Mutations in a nanobody designed against a Bradyrhizobium DJ-1/PfpI family protein

Target, a DJ-1/PfpI family protein from Bradyrhizobium (possibly one domain of it): MKIGIPVYDGVDMLDVAGPFEMFDWAGFDVEIVAAKPGMKRFRNRGFPFEVAKSFAECAQYDAVWIPGGDRAALTEIINDPHRTYFHFLTKQAPGAKYMCSVCEGAMLFASSGLLDGYFATTHWPSWSASRRSFRR

Starting nanobody, numbered sequentially along the chain: QVQLAESGGGLVQPGGSLRLSCSASGGSFDFLLVGWYRQAPGKQRELVASILDFGVSLTNYADSVKGRFTISRDNVEKRVYLEMNNLKPEDTAVYYCNARSFSSNYWGQGTQVTVSS

Here is the predicted structure of the unmutated complex.
């Protein structure tokens, strides 16, 4: 099972590293991907990290994990005239078994338009994860 | 402190079936990850099957056992199971139960499975 974590500048460290470690422990093939390859920074501390794979280079994932981040970063993504992040989500959704969000990542998932006309009743864990099944 | 105990191993002929059980005692059973690993003589321990629970439940299987083995979990009885069907000689190993969260990681002592004519 292949899992994609679409990150961005200002993404929350725990929303990326925690799930990455859990998926790796479970034996899943997990990838960190971004709109552009290169250096990013985690929210708050400015801790840098490098992303090698872009949205344009990635394969179809079985699950997509949408992390939260800085308000400024979320605003930039939501207001992006090219809608690069949302095109990635829309491209992945038909072939993905799960589309998951955590923390502020739920705002990005909702802003993608993928939830229009559908409700998924989900139980959100108390300490950071939200999950919504997408079916059309 | 949680203790894990495996049972259900044994000697079985090729094509046979076994059901492994792992029982947990001495604490809560709210682990994010439960799984079965195996180690054959002279080989490294490998993941056989896992269940990751984080609001949804995701299962994973090694390619060598996919379609033949089924992992399941009972949180009320604090048990993890591995149904093994159509067993092959290459499935011969010591099988270990594992349960973990971010702050904890428990292993059982193992149960021997031997597939031989």

All structures and binding effects described here are computed predictions, not measurements.

Trial 1. Valine in place of Gly55 (CDR2), with aspartate in place of Ser101 and methionine in place of Phe102 (CDR3), leaves predicted affinity about level with the parent, the starting nanobody. Val55 gains contact with target Trp65 and Phe134, Met102 trades target Gly18 for Trp25, and position 101 still only grazes Trp25. Binder Ser50 and Asn60 lose their hydrogen bonds to the target's Ala26 backbone, which may offset the gains. The parent is kept.

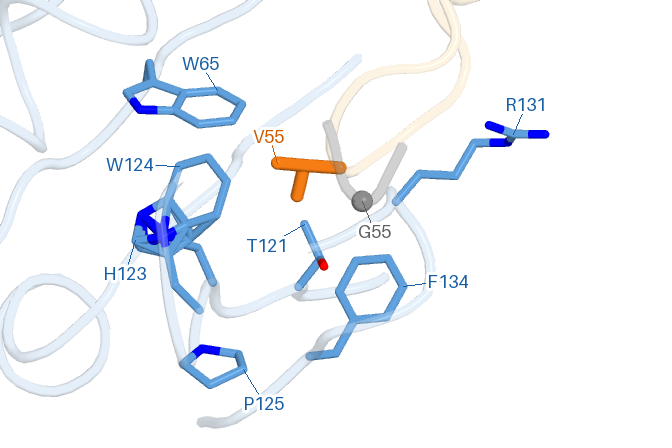
Valine in place of Gly55 near target Trp65 and Phe134, with the old side chain gray, the new one orange and target residues blue. Throughout, dashed lines are the polar contacts of just the one model drawn; only those that persist from model to model count as bonds in the text.

Trial 2. With glycine in place of Val56 (CDR2) and alanine in place of Ser104 (CDR3), the modelled interaction gets weaker, and the variant cannot be placed reliably. Neither original residue touches the target consistently, so contacts do not explain the loss. Both mutations are dropped.

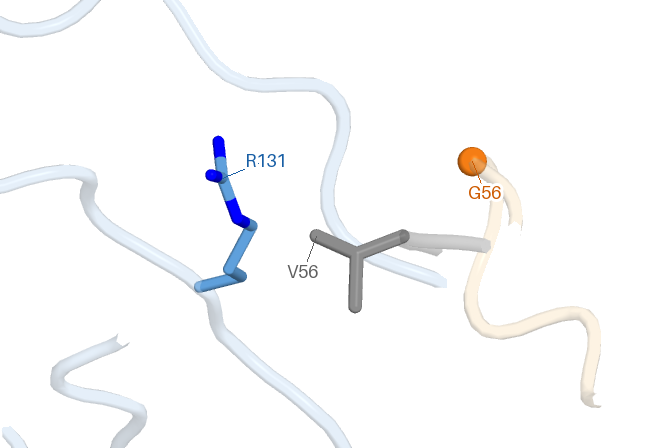
Glycine in place of Val56, overlaid on the parent's pose, with target Arg131.

Trial 3. Leucine in place of Phe102 makes little difference to predicted affinity. Like phenylalanine, it lies against Gly18 and Met22 of a target helix, and it also reaches Trp127. An aromatic ring seems unnecessary here when another hydrophobic group covers the patch. The parent stays.

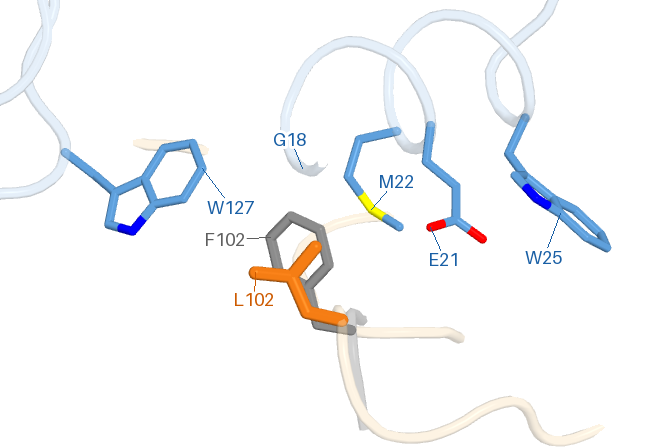
Leucine in place of Phe102, with target Gly18, Met22 and Trp127.

Trial 4. The variant with serine in place of Leu58 and leucine in place of Thr59, both in CDR2, is expected to be a much weaker binder and has no dependable pose. Leu58 covers target Met1, Phe28 and Tyr98, whereas Thr59 only brushes Phe28. Putting small, polar serine against that nonpolar surface is the likelier cause, though the mutations are not separated. Neither is kept.

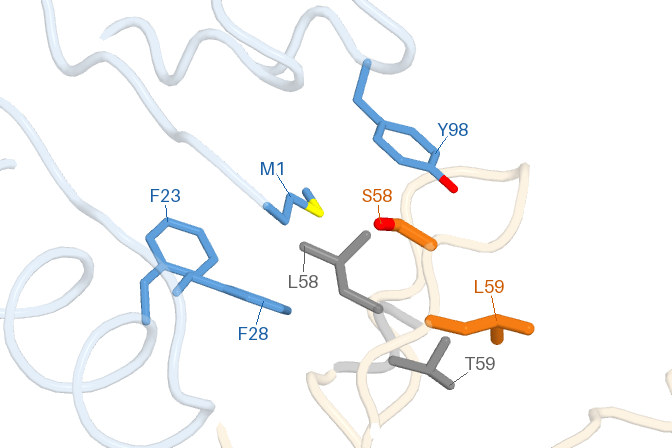
Serine in place of Leu58 and leucine in place of Thr59, with target Met1, Phe28 and Tyr98.

Trial 5. Predicted affinity is far lower with leucine in place of Arg100 (CDR3), and the binding position becomes uncertain. The arginine rests against target Trp25. Its long chain and flat, charged tip suit an indole ring, and shorter, branched leucine probably cannot reproduce that fit. Arg100 is retained.

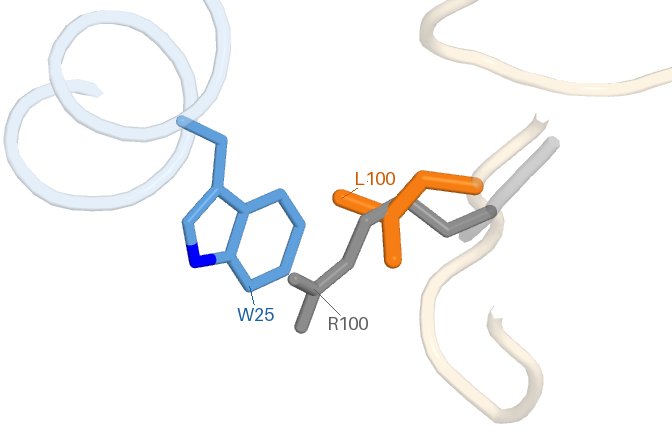
Leucine in place of Arg100, with target Trp25.

Trial 6. Valine in place of Leu32 (CDR1) leaves the modelled interaction essentially unchanged. The shorter side chain keeps target Met22 but no longer reaches Trp127, suggesting that leucine's contact with that ring contributes little. The parent is unchanged.

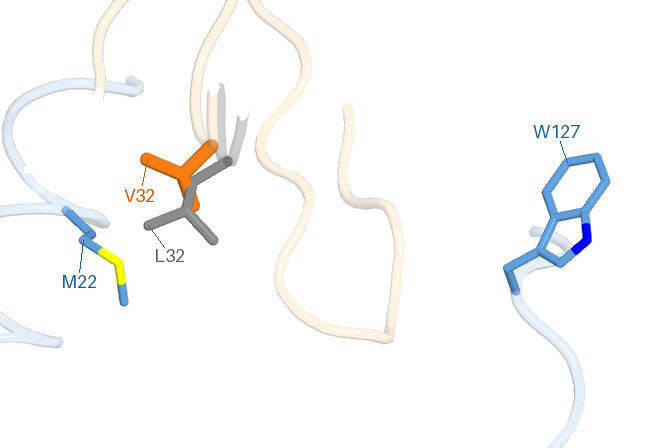
Valine in place of Leu32, with target Met22 and Trp127.

Trial 7. With arginine in place of Leu32 and methionine in place of Phe54 (CDR2), predicted affinity is higher. Arg32 keeps target Met22 and loses Trp127. Met54 preserves the contacts with target Phe23 and Trp65 and adds Pro19, while binder Phe102 picks up target Glu21. Flexible methionine may fit among the rings better than phenylalanine, but neither mutation can be credited alone. This variant becomes the parent.

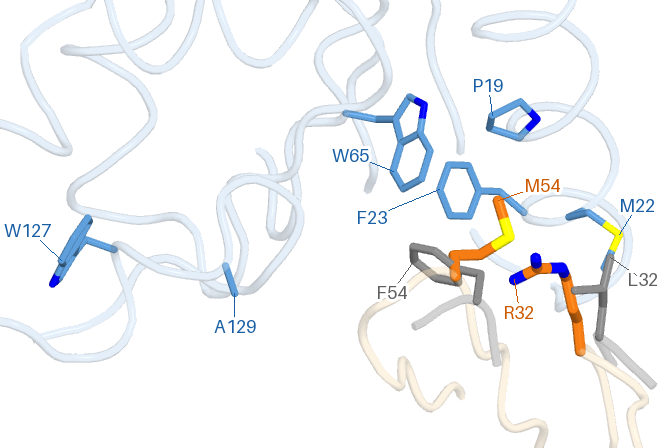
Arginine in place of Leu32 and methionine in place of Phe54, with target Pro19, Met22, Phe23 and Trp65.

Trial 8. Proline in place of Met54, phenylalanine in place of Leu58 and threonine in place of Ser101 together weaken the modelled interaction. Pro54 keeps target Trp65 and gains Trp124 but gives up Pro19 and Phe23. Phe58 extends leucine's footprint to target Met1, Ile3 and Ala63, and Thr101 remains peripheral. Proline's lost contacts or rigid backbone may outweigh the broader coverage at 58. None is carried forward.

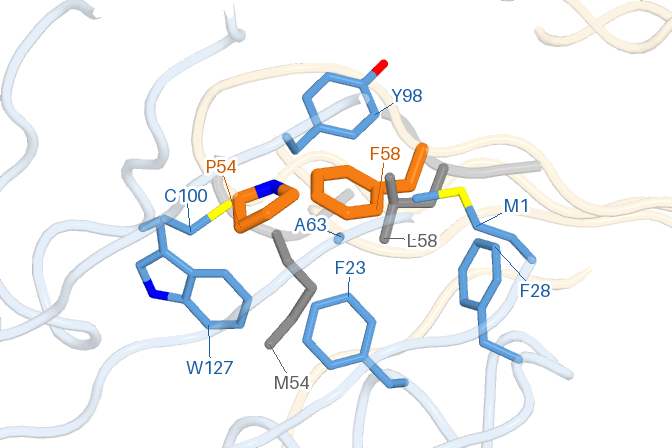
Proline in place of Met54 and phenylalanine in place of Leu58, with target Met1, Phe23, Phe28, Ala63 and Tyr98.

Trial 9. Combining methionine in place of Leu52 (CDR2), tryptophan in place of Leu58 and aspartate in place of Ser101 gives what is expected to be a stronger binder. Trp58 keeps target Phe23, Phe28 and Tyr98 and spreads to Met1 and the strand residues Ile3, Ala63 and Cys100. Met52 loses target Ala26 and Phe28, Asp101 only skims Met22, and the recent contacts with Pro19 and Glu21 disappear. The large indole filling a hydrophobic site is the most plausible source of the gain. All three mutations enter the parent.

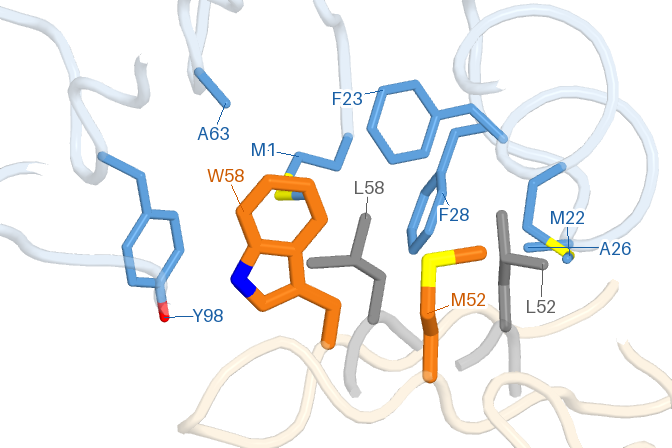
Tryptophan in place of Leu58 and methionine in place of Leu52, with target Met1, Met22, Phe23, Phe28 and Tyr98.

Trial 10. The modelled interaction gets much weaker with serine in place of Asp30 (CDR1), glycine in place of Ser50 (CDR2) and leucine in place of Gly55. Position 30 makes no lasting contact either way. Gly50 loses serine's packing and hydrogen bond with target Ala26, Leu55 meets target Trp65 and Cys100, and the nanobody shifts. Either the missing hydroxyl or the added bulk could be responsible. The parent stands.

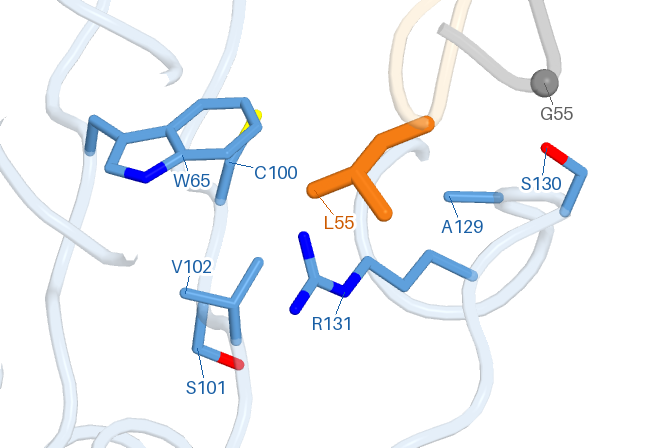
Leucine in place of Gly55, with the parent overlaid on the new pose, near target Trp65 and Cys100.

Trial 11. Asparagine in place of Ser50 lowers predicted affinity sharply and leaves the pose unresolved. Serine sits against target Ala26 and hydrogen-bonds to its backbone. Asparagine can also donate a hydrogen bond, but its larger amide probably fits poorly so close to the helix end. Ser50 stays.

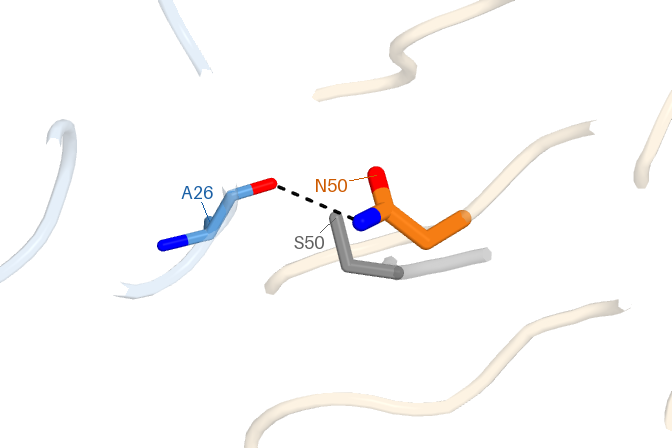
Asparagine in place of Ser50, with target Ala26.

Trial 12. With phenylalanine in place of Asp30 and serine in place of Trp58, the nanobody is expected to be a far weaker binder, and no reliable placement emerges. Asp30 has no consistent contact to lose, whereas Trp58 covers a broad hydrophobic site that includes target Ile3, Phe23, Phe28 and Tyr98. As in trial 4, serine at 58 is the likely cause, though again it is not tested alone. Both mutations are discarded.

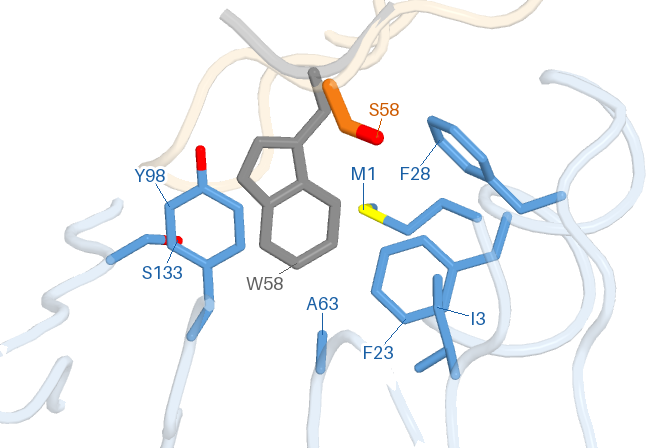
Serine in place of Trp58, overlaid on the parent's pose, with target Ile3, Phe23, Phe28 and Tyr98.

Trial 13. Leucine in place of Met52, a return to the starting residue, makes the modelled interaction stronger. It keeps target Met22 and Phe23 and recovers Ala26 and Phe28, so the branched side chain appears to fill this site better. The gain in trial 9 therefore seems to have come despite Met52. This variant is the new parent.

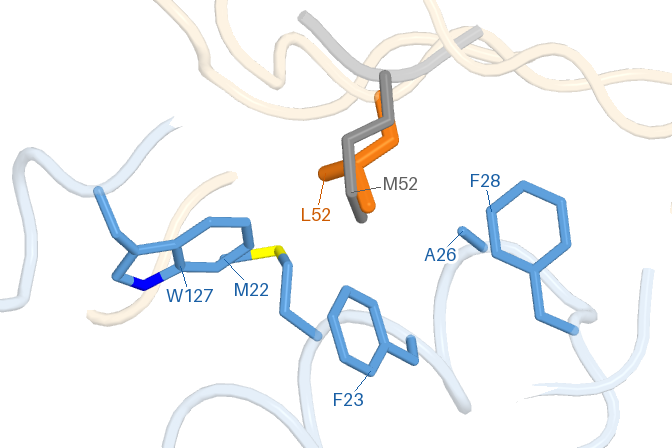
Leucine in place of Met52, with target Met22, Phe23, Ala26 and Phe28.

Trial 14. Predicted affinity is much lower with glutamate in place of Leu33 (CDR1), and the complex cannot be modelled with confidence. Leucine lies against Met22, Trp25 and Ala26 on the target helix. Burying a carboxylate on this largely nonpolar face would probably cost hydration with little in return. Leu33 is kept.

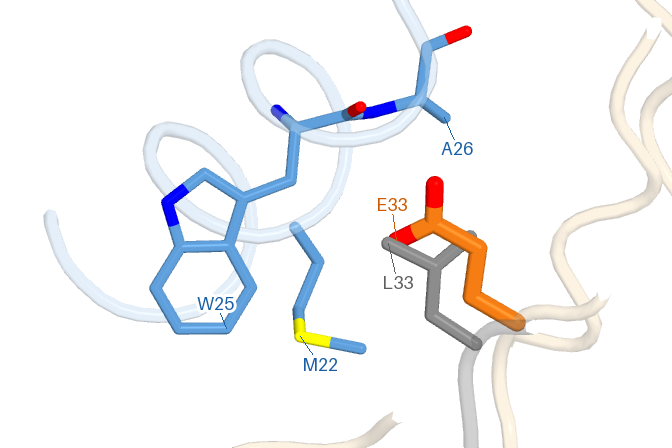
Glutamate in place of Leu33, with target Met22, Trp25 and Ala26.

Trial 15. Methionine in place of Arg100 gives a weaker modelled interaction. It still contacts target Trp25, so touching the ring is not sufficient. Methionine offers a long, flexible chain but no positive charge, and the loss may reflect a missing cation–π interaction. The parent is retained.

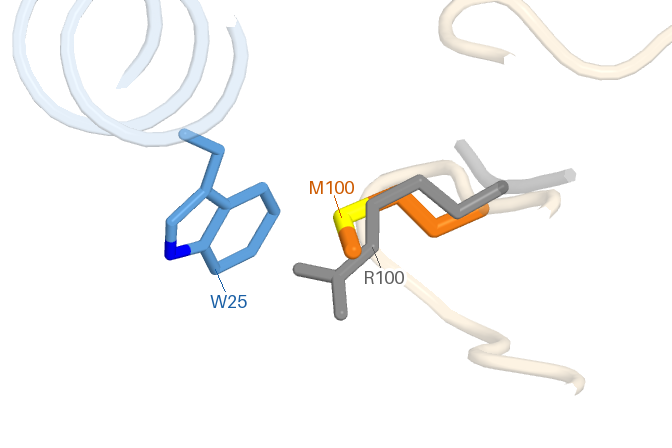
Methionine in place of Arg100, with target Trp25.

Trial 16. With asparagine in place of Arg100, predicted affinity is far lower. Contact with target Trp25 persists, and binder Met54 gains target Met22, but binder Leu33, Ser50 and Phe102 lose their packing against target Met22, Ala26 and Gly18, respectively. Leucine and asparagine both cost more than methionine here, suggesting that length matters as well as charge. Arg100 remains.

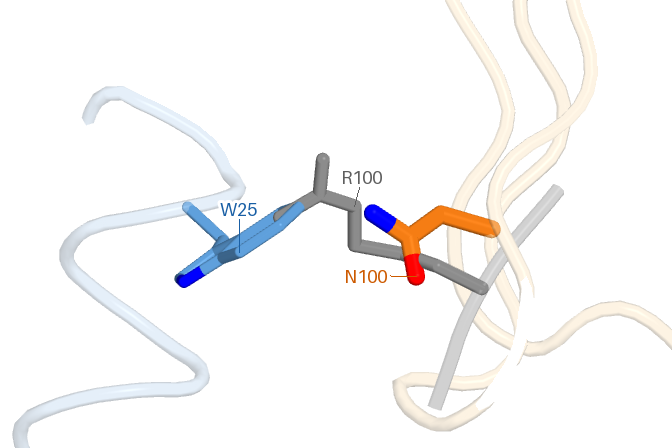
Asparagine in place of Arg100, with target Trp25.

Trial 17. Lysine in place of Arg32 has no clear effect on predicted affinity. In this parent, arginine contacts target Met22 and Trp127 and hydrogen-bonds to the backbone of Pro125 and Trp127. Lysine keeps only Met22, and binder Asn60 loses its packing against target Gly27. The arginine's hydrogen bonds thus appear to add little net benefit. The parent is kept.

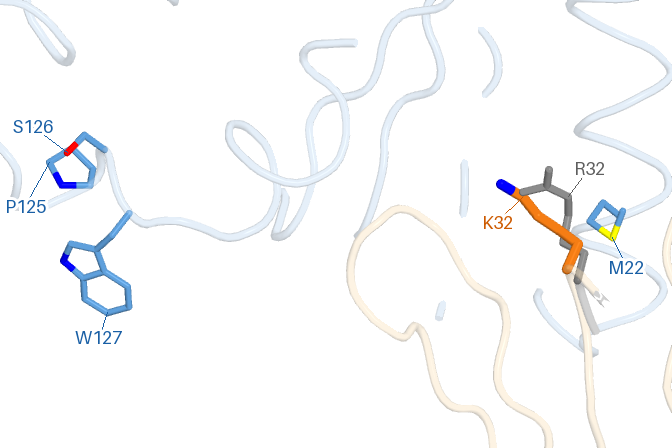
Lysine in place of Arg32, with target Met22, Pro125 and Trp127.

Trial 18. Methionine in place of Arg100 together with tryptophan in place of Phe102 is expected to give a weaker binder. Met100 stays on target Trp25. Trp102 keeps target Met22 but exchanges Gly18, Trp25 and Trp124 for Trp127 and Phe134. Met100 alone lowers predicted affinity in trial 15, so the tryptophan fails to compensate, and its own effect is unclear. Neither is adopted.

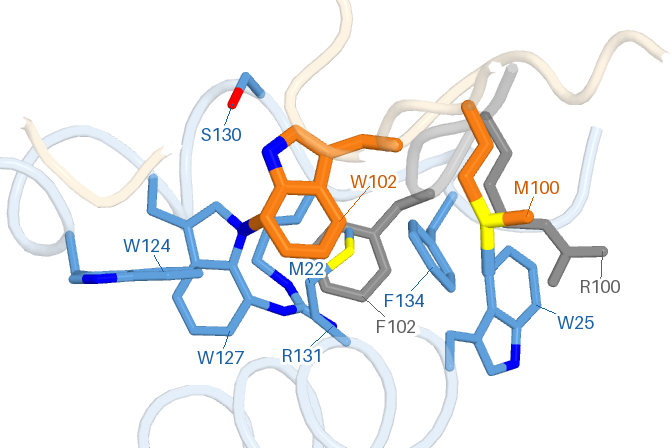
Tryptophan in place of Phe102 and methionine in place of Arg100, with target Met22, Trp25, Trp127 and Phe134.

The best design overall comes from trial 13 and differs from the start by Arg32, Met54, Trp58 and Asp101. Its predicted affinity is much higher than the starting nanobody's, and its interface is modelled with moderate confidence.

Final nanobody: QVQLAESGGGLVQPGGSLRLSCSASGGSFDFRLVGWYRQAPGKQRELVASILDMGVSWTNYADSVKGRFTISRDNVEKRVYLEMNNLKPEDTAVYYCNARDFSSNYWGQGTQVTVSS

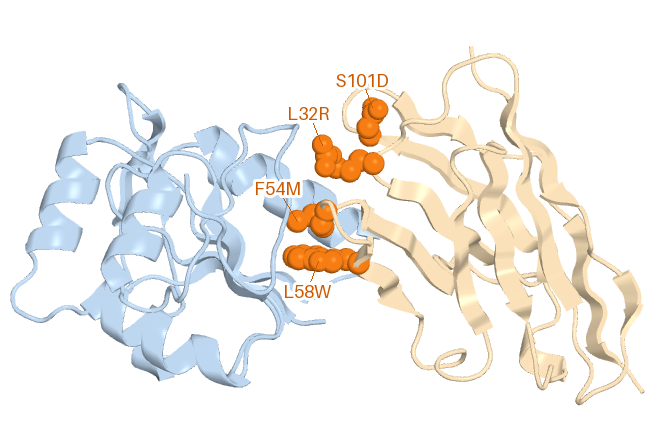
The whole final complex, with the target pale blue, the nanobody pale orange and side chains that differ from the start as orange spheres.

The predictions favor a binder that covers the target helix around Met22, Phe23, Trp25 and Ala26, and the neighboring strands, with well-fitted hydrophobic side chains. On the binder, that means leucine at 33 and 52 against the helix, and tryptophan at 58 in the site lined by target Ile3, Phe28, Ala63 and Tyr98. Methionine at binder position 54, adopted together with Arg32, contacts target Phe23, Trp65, Trp127 and Ala129 in the final model. Polar residues matter at particular points: binder Arg100 lies against target Trp25, and the small Ser50 hydrogen-bonds to the target's Ala26 backbone. Framework Asn60 bonds to the backbone there too, but is never mutated. Binder positions 32 and 102 are more tolerant, with lysine comparable to arginine at the former and leucine to phenylalanine at the latter.

The predictions argue against a negative charge at binder position 33, a larger residue such as asparagine at 50, methionine at 52, and shorter, uncharged residues at 100. Serine at 58, glycine at 50 or 56 and proline at 54 also look unfavorable, although each appears only alongside other mutations.